Designing a minibinder for a Nonlabens lipocalin family protein

The target, a lipocalin family protein from Nonlabens sp.: MKKFIILFLAITATVFTTSCSDDDEVAPASIQGNWKLTAESEGGVALSLDDCELEQTVSFAAATGSLVILDDDTPPCTYEPLAFTYTLSGTNIEFNVTGIFSFTAQGVIEELTATSLRFRIISDSTDGPIEPGDIIVQTYARQ

The starting binder: RLSERDVEEIRRFFLRNVRRRGFFRAILRVIVRYGKSYGFDDDFRDFLRNLFSHYRRRRRLRRLRAAQ

Backbone model:
């Protein structure tokens, strides 16, 4: 009697090494979308932006983008698009202005969340590495 | 195609924007304001490259003198 002892299971099931998925990992926030300027500094000093400057936007698609930059600051302000391509590798971003003028800039993303983007421009095609007093940091909010 | 009057106008516009909005934004504003009018003119592109490089070096020198 008592053949019910049972199988003390050695259950070695190896079954749970599933990381099946990538569904369980939180992906980094995407830079893609539309962003509105909220702050800018030059050489570590915050710039005083007026209402016209604060309407500047940048948009990113997969490899292209558009900076809608202030053209005329007499109200009502006018803006013009500046098309670019970009590459992103880790926190390193490179912008290439397209079309009418060849200009490249290299930046470092300091913050990228679902709602905030901040990057620093550290070099460009006019003079290579940017001196500390000329370094620009821009901060944007997602629209 | 790029006349001396055009060069002087672009230089003045650039320098006003450097004083008011910083160097990087001034570069972008020049590209946006004048790029459509002058297109892919090689003289225009060479002018802009030299303009931006020249004034960036002058800003560096001014900072070095102020630090003495």
């Amino acid at each position: 009697m008592k053949k019910f002892i049972i199988l003390f299971l050695a259950i070695t099931a190896t079954v749970f090494t599933t990381s099946c998925s990538d569904d369980d990992e939180v992906a980094p926030a995407s830079i893609q979308g539309n962003w509105k300027l909220t702050a800018e500094s030059e050489g570590g000093v915050a710039l005083s932006l007026d209402d016209c400057e604060l309407e500047q936007t940048v948009s990113f698609a997969a490899a292209t983008g558009s900076l809608v930059i202030l053209d005329d600051d007499t109200p009502p302000c006018t803006y013009e698009p500046l098309a670019f391509t970009y590459t992103l590798s880790g926190t390193n971003i490179e912008f290439n202005v397209t079309g009418i003028f060849s200009f490249t800039a290299q930046g470092v993303i300091e913050e990228l969340t679902a709602t905030s983007l901040r990057f620093r421009i550290i070099s460009d095609s006019t003079d290579g590495p940017i001196e500390p007093g000329d370094i620009i940091v821009q901060t944007y909010a997602r629209q | 195609r790029l006349s001396e009057r055009d060069v002087e106008e672009i230089r003045r516009f650039f320098l006003r924007n450097v004083r008011r909005r910083g160097f990087f934004r001034a570069i972008l504003r020049v590209i946006v304001r004048y790029g459509k009018s002058y297109g892919f003119d090689d003289d225009f592109r060479d002018f802009l490259r030299n303009l931006f490089s020249h004034y960036r070096r002058r800003r560096r020198l001014r900072r070095l003198r102020a630090a003495q």

Nothing here is measured in a lab: the structures and the effect of every change are computed predictions.

1. What does G22I/I31A/V32S do to the starting design? The binder's Gly22 grazes target Glu42, its Ile31 rests on target Phe101 and Phe103, and its Val32 meets target Ile69, Glu80 and Leu82. Prediction: The modelled interface deteriorates, and the starting design remains the current lead. The variant cannot be placed reliably, so its contacts are unknown. Shrinking two hydrophobic side chains on helix 2 probably costs packing, though the loop change at 22 may share the blame.

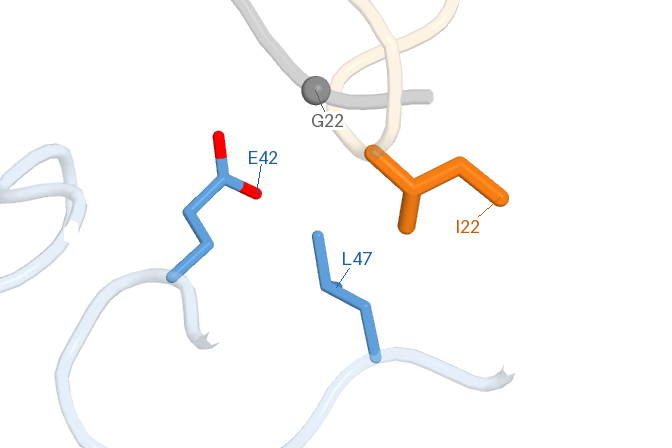
G22I near target Glu42 and Leu47, with the variant overlaid on the earlier pose, the old side chain in gray, the new in orange and target residues in blue. Only one of the repeated predictions is pictured each time, with dashes for its possible hydrogen bonds; the text follows the consensus of the predictions, so the two can differ.

2. In helix 3, the binder's Phe52 lies against target Thr126. How does F52E fare? Prediction: This variant is far less likely to bind, by the model, and is dropped. No dependable pose emerges. Glutamate plausibly removes a packing surface while bringing negative charge close to the target's Asp124 and Asp127.

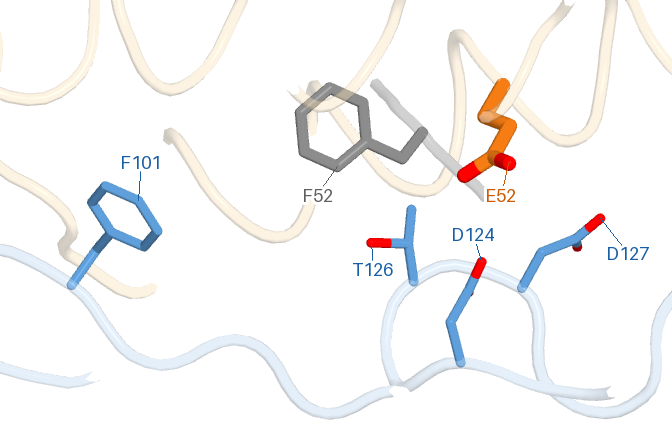
F52E with target Phe101, Asp124, Thr126 and Asp127.

3. What follows from G22K/R33D/R63I? Binder Gly22 lies at the edge of target Glu42. Arg33 in helix 2 makes a salt bridge and a backbone hydrogen bond to target Asp71, while Arg63 in helix 3 touches target Gly133 and pairs with Asp134. Prediction: The predicted effect is strongly negative, leaving no trustworthy pose. Giving up salt bridges and setting an aspartate opposite target Asp71 are likely costs, but no change is tested alone.

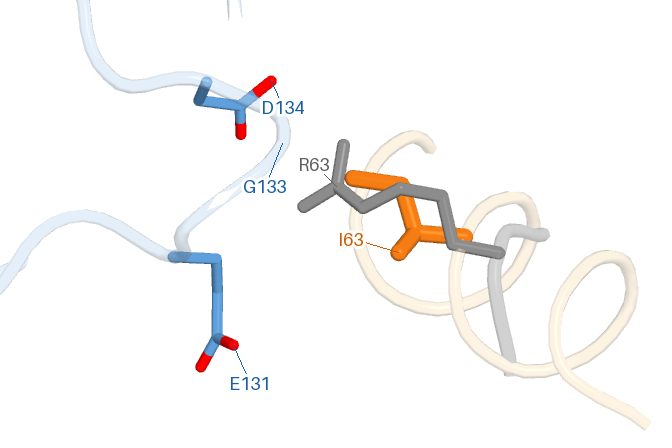
R63I, overlaid on the earlier pose, beside target Glu131, Gly133 and Asp134.

4. Phe13, in the binder's helix 1, has no consistent contact with the target. What happens with F13R? Prediction: The change is predicted to destabilize the complex greatly, and the binder's placement becomes uncertain. Interface contacts do not explain this. The phenylalanine may help hold the binder's own helices together.

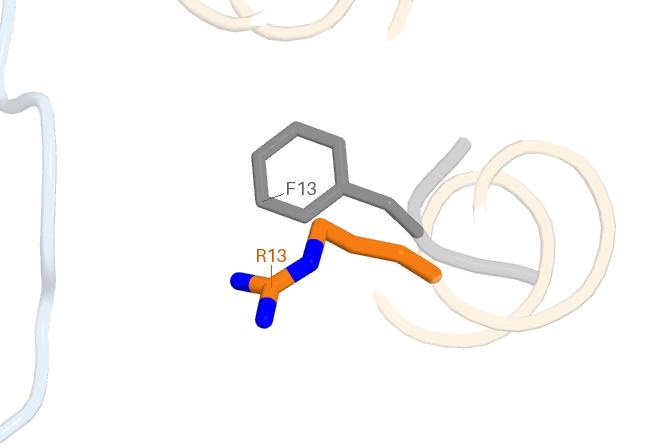
F13R, with no target residue near enough to be drawn.

5. What is the effect of G39K/R45Q/R49Y? The binder's loop residue Gly39 brushes target Ile100. In helix 3, Arg45 leans on target Phe101 and Arg49 has no lasting partner. Prediction: The modelled interface improves, and this variant becomes the current lead. Tyr49 fits against target Phe101, Ser125 and Thr126, hydrogen bonding to Ser125 and the backbone of Ser102. Gln45 stays on target Phe101, joined by binder Phe40, while Lys39 makes no persistent contact. Tyrosine's ring and hydroxyl seem well suited to this partly aromatic, partly polar patch, although the gain can be credited only to the three changes together.

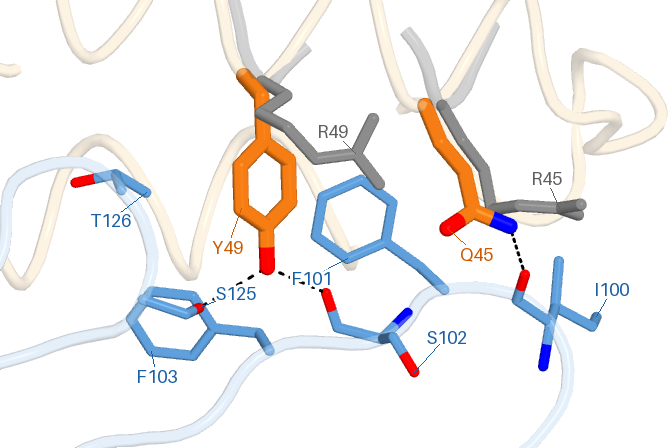
R49Y and R45Q with target Phe101, Ser102, Ser125 and Thr126.

6. At the end of binder helix 1, Arg20 forms a salt bridge with target Asp73 and Arg21 with target Glu53. In helix 3, Arg56 engages target Asp124, Thr126 and Asp127. What does R20F/R21F/R56H do? Prediction: The modelled interaction gets much weaker. The binder adopts a different pose, with both new phenylalanines on a hydrophobic patch that includes target Phe103, Ala105 and Ile121, and His56 disengaged. The new packing apparently cannot make up for the original arrangement and its charge pairs.

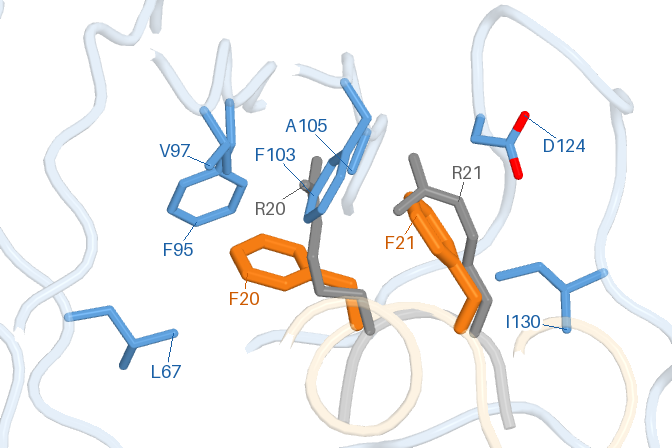
R21F and R20F, with the old binder overlaid on the new pose, among target Leu67, Phe95, Val97, Phe103 and Ala105.

7. How does R21N/F23Q/L28N compare with the current lead? Binder Arg21 pairs with target Glu53. In helix 2, Phe23 touches target Asp134, and Leu28 sits among target Ile69, Leu82 and Phe103. Prediction: The modelled interface deteriorates sharply. Asn21 and Gln23 only skim the target, Asn28 meets target Leu67 and Leu82, and binder Phe24 loses its hold on target Phe103 and Ala105. A polar amide in hydrophobic surroundings and a missing salt bridge probably both hurt, in unknown proportions.

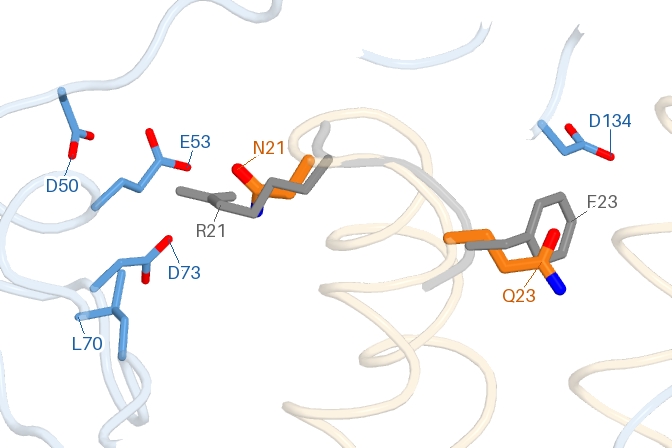
R21N and F23Q with target Asp50, Glu53, Asp73 and Asp134.

8. The binder's Gln45, in helix 3, rests on target Phe101. What comes of Q45M? Prediction: The predicted effect is negative, so glutamine stays. Met45 lies on the same ring, and binder Phe23 even regains a backbone hydrogen bond to target Glu42, so the contacts offer no clear reason for the decline.

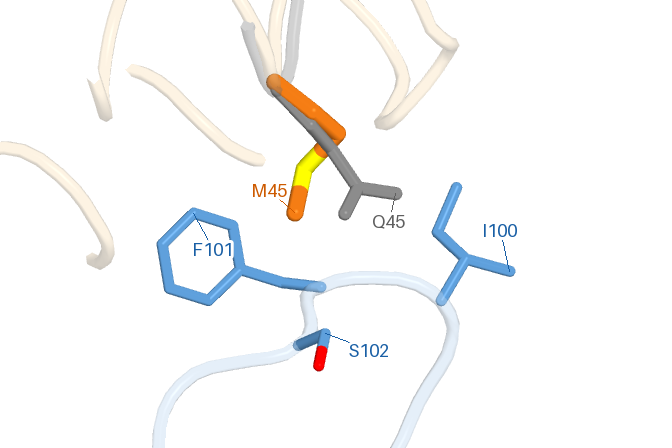
Q45M beside target Ile100, Phe101 and Ser102.

9. What about G35P/K36S/F52L? Binder Gly35, at the end of helix 2, lightly touches target Ile100, the following loop's Lys36 just reaches target Glu80, and Phe52 lies on target Thr126. Prediction: By the model, this variant is less likely to bind. Pro35 and Ser36 make no regular contact, while Leu52 keeps target Thr126. The binder's Phe24, Ile31 and Phe40 each lose some hydrophobic packing. Proline may distort the helix end, but its effect cannot be separated from the other changes.

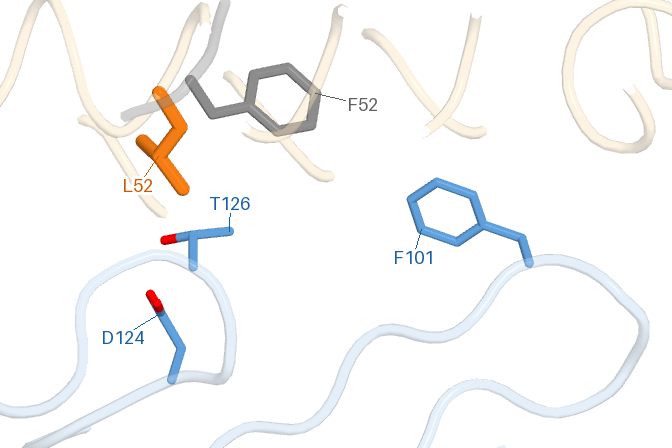
F52L with target Phe101, Asp124 and Thr126.

10. Ser53, in binder helix 3, has only glancing contact with target Thr126 and Asp127. What does S53R do? Prediction: The modelled interaction gets stronger, and S53R joins the current lead. Arg53 hydrogen bonds to the backbone of target Thr126 and lies along Asp127, while binder Gln45 gains a hydrogen bond to the backbone of target Ser102. The longer side chain probably spans a gap that serine cannot, with a charge that suits this acidic stretch.

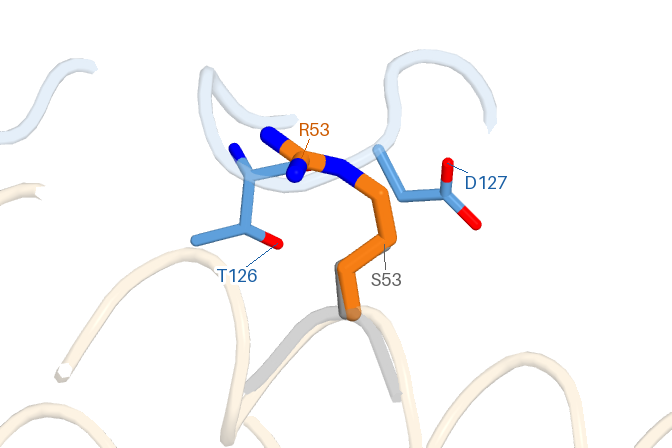
S53R beside target Thr126 and Asp127.

11. How does F23Y/R25K/F40I fare? In binder helix 2, Phe23 touches target Asp134, and Arg25 makes a salt bridge to target Glu40 and a hydrogen bond to Gln56. The binder's loop residue Phe40 covers target Ile100 and Phe101. Prediction: The modelled interface is about as good as before, and the changes are not kept. Tyr23 hydrogen bonds to target Thr126 and, through its backbone, to Glu42. Lys25 retains both of arginine's partners, and Ile40 touches only target Ile100. These fairly conservative changes may each matter little, or may offset one another.

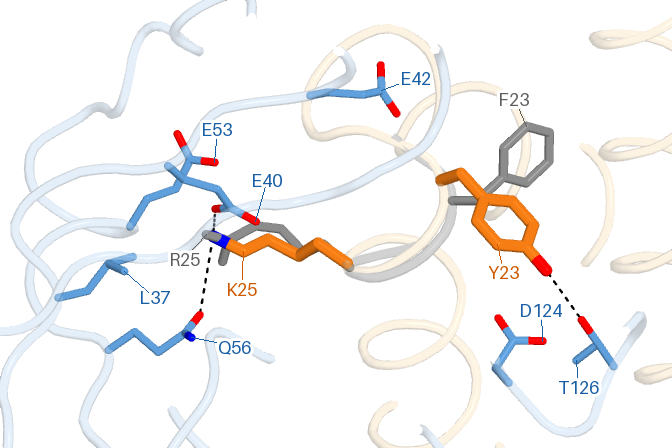
R25K and F23Y with target Glu40, Glu42, Gln56 and Thr126.

12. Binder Arg25 still pairs with target Glu40 and hydrogen bonds to target Gln56. What happens with R25I? Prediction: The change is predicted to stabilize the complex and is carried into the current lead. Ile25 only brushes target Glu40, Gln56, Ile69 and Gln138, but the arginines of binder helix 1 change partners. Arg21 now pairs with target Glu40 and Arg16 with target Asp73, while Arg20 trades salt bridges to target Asp50 and Asp73 for a hydrogen bond to the Ser48 backbone. The benefit may come from this rearrangement more than from isoleucine's own contacts.

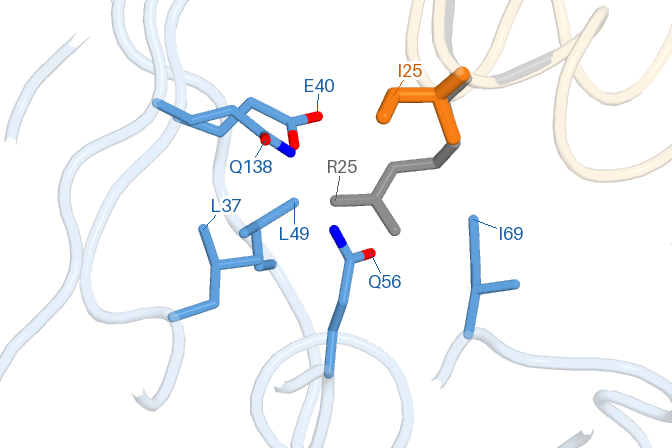
R25I among target Glu40, Gln56, Ile69 and Gln138.

13. With binder Ile25 in light contact with target Glu40, Gln56, Ile69 and Gln138, what does I25L do? Prediction: The predicted effect is neutral, and isoleucine stays. Leu25 settles against target Glu40 and Ile136, while binder Arg21 loses contact with target Leu49. Either medium-sized aliphatic side chain seems to serve here.

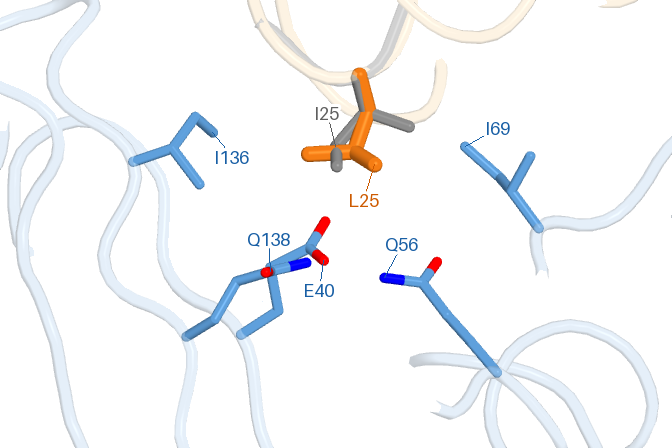
I25L with target Glu40, Gln56, Ile136 and Gln138.

14. Phe40, in the loop between binder helices 2 and 3, lies over target Ile100 and Phe101. What is the effect of F40S? Prediction: The variant is about as likely to bind, by the model, and the current lead stands. Ser40 has no stable contact, but binder Ile31 picks up target Leu82 and Ile100, and binder Lys39 also reaches Ile100. These neighbors may compensate for the missing ring.

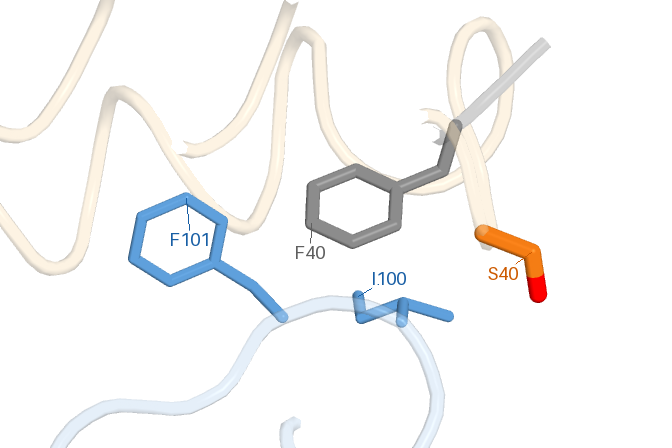
F40S beside target Ile100 and Phe101.

15. What if the same binder Phe40, on target Ile100 and Phe101, is enlarged by F40W? Prediction: The modelled interaction holds roughly steady, so the change is not adopted. Trp40 touches the same target residues, which suggests that the larger ring finds nothing more to grip.

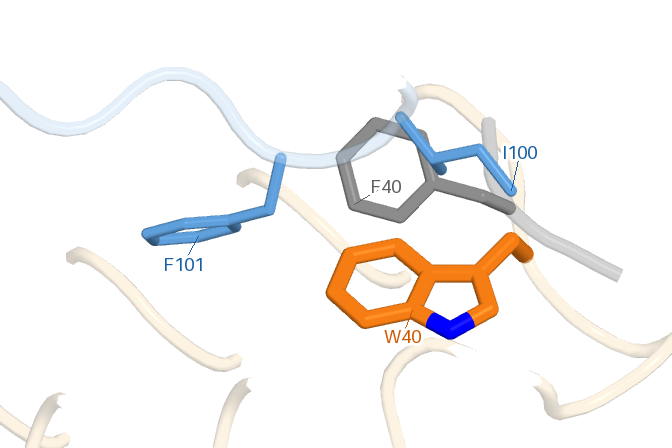
F40W with target Ile100 and Phe101.

16. Gly22, in the loop joining binder helices 1 and 2, makes faint contact with target Glu42 and Ile136. How does G22Y fare? Prediction: It is predicted to destabilize the complex. Tyr22 lies against target Glu40 and Leu47, but the salt bridges from binder Arg21 to target Glu40 and from binder Arg16 to target Asp73 disappear, even as Arg20 returns to Asp73. Every variant that replaces Gly22 does worse, so this turn may need glycine's small size or backbone freedom.

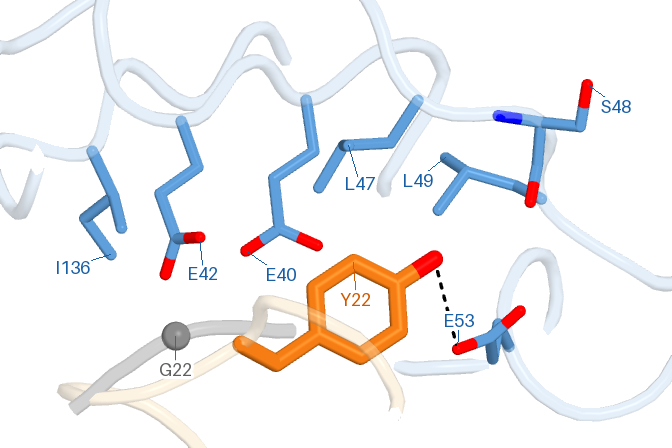
G22Y among target Glu40, Glu42, Leu47 and Ile136.

17. What does F40M do where the binder's Phe40 meets target Ile100 and Phe101? Prediction: The modelled interface is essentially unchanged, and phenylalanine remains. Met40 keeps both contacts. Since small, large and flexible side chains all perform alike, this loop position appears to contribute little.

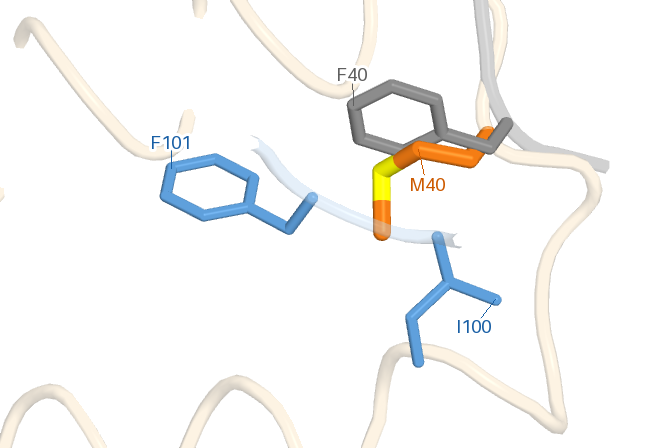
F40M next to target Ile100 and Phe101.

18. Ile27, in binder helix 2, presses on target Phe103. What comes of I27L? Prediction: The modelled interaction gets weaker. Leu27 still touches target Phe103, but binder Ile31 loses that ring, Phe24 exchanges target Ile136 for Ala105, and Arg33 loses its hydrogen bond to the backbone of target Asp71. Moving the side chain's branch point probably nudges a closely fitted helix out of place.

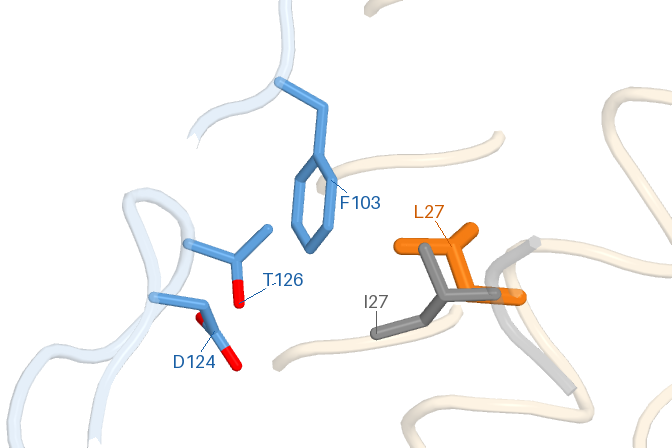
I27L with target Phe103, Asp124 and Thr126.

The best design overall is variant 12, which carries R25I/G39K/R45Q/R49Y/S53R. Its interface is modelled with confidence, and it is predicted to be far more likely to bind than the starting design.

Its sequence: RLSERDVEEIRRFFLRNVRRRGFFIAILRVIVRYGKSYKFDDDFQDFLYNLFRHYRRRRRLRRLRAAQ

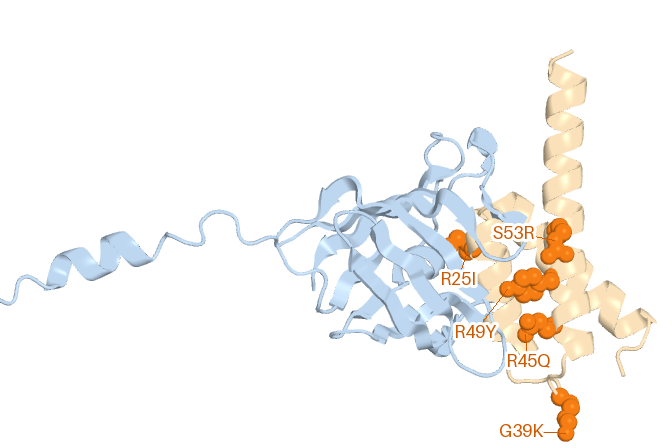
The whole final complex, with the target in pale blue, the binder in pale orange and side chains that differ from the start as orange spheres.

What does this target want from a binder? The predictions favor a hydrophobic center ringed by positive charge. On binder helix 2, Phe24, Ile27, Leu28, Ile31 and Val32 cover a surface formed by target Ile69, Leu82, Phe101, Phe103, Ile121 and Ile136, and side-chain shape matters at position 27. From helix 3, Gln45, Leu48, Tyr49 and Phe52 close around target Phe101. Glutamine does better than methionine at 45, and the tyrosine adds hydrogen bonds to its packing.

Around that center, the predictions favor arginines facing the target's acidic residues. Binder positions 16, 20, 21, 29 and 33 address target Glu40, Glu53, Asp71 and Asp73, while positions 53, 56, 57, 59, 60 and 63 address target Glu42, Asp124, Asp127 and Asp134. Charge is not preferred everywhere: binder position 25 does better with isoleucine or leucine, and position 40 tolerates varied side chains.

The predictions argue against a bulky residue in place of binder Gly22, an acid at 52, leucine at 27, and arginine at 13, even though Phe13 lies away from the target. Combined changes that strip away interface arginines, or make helix 2's hydrophobic face smaller or more polar, also fare poorly in the model.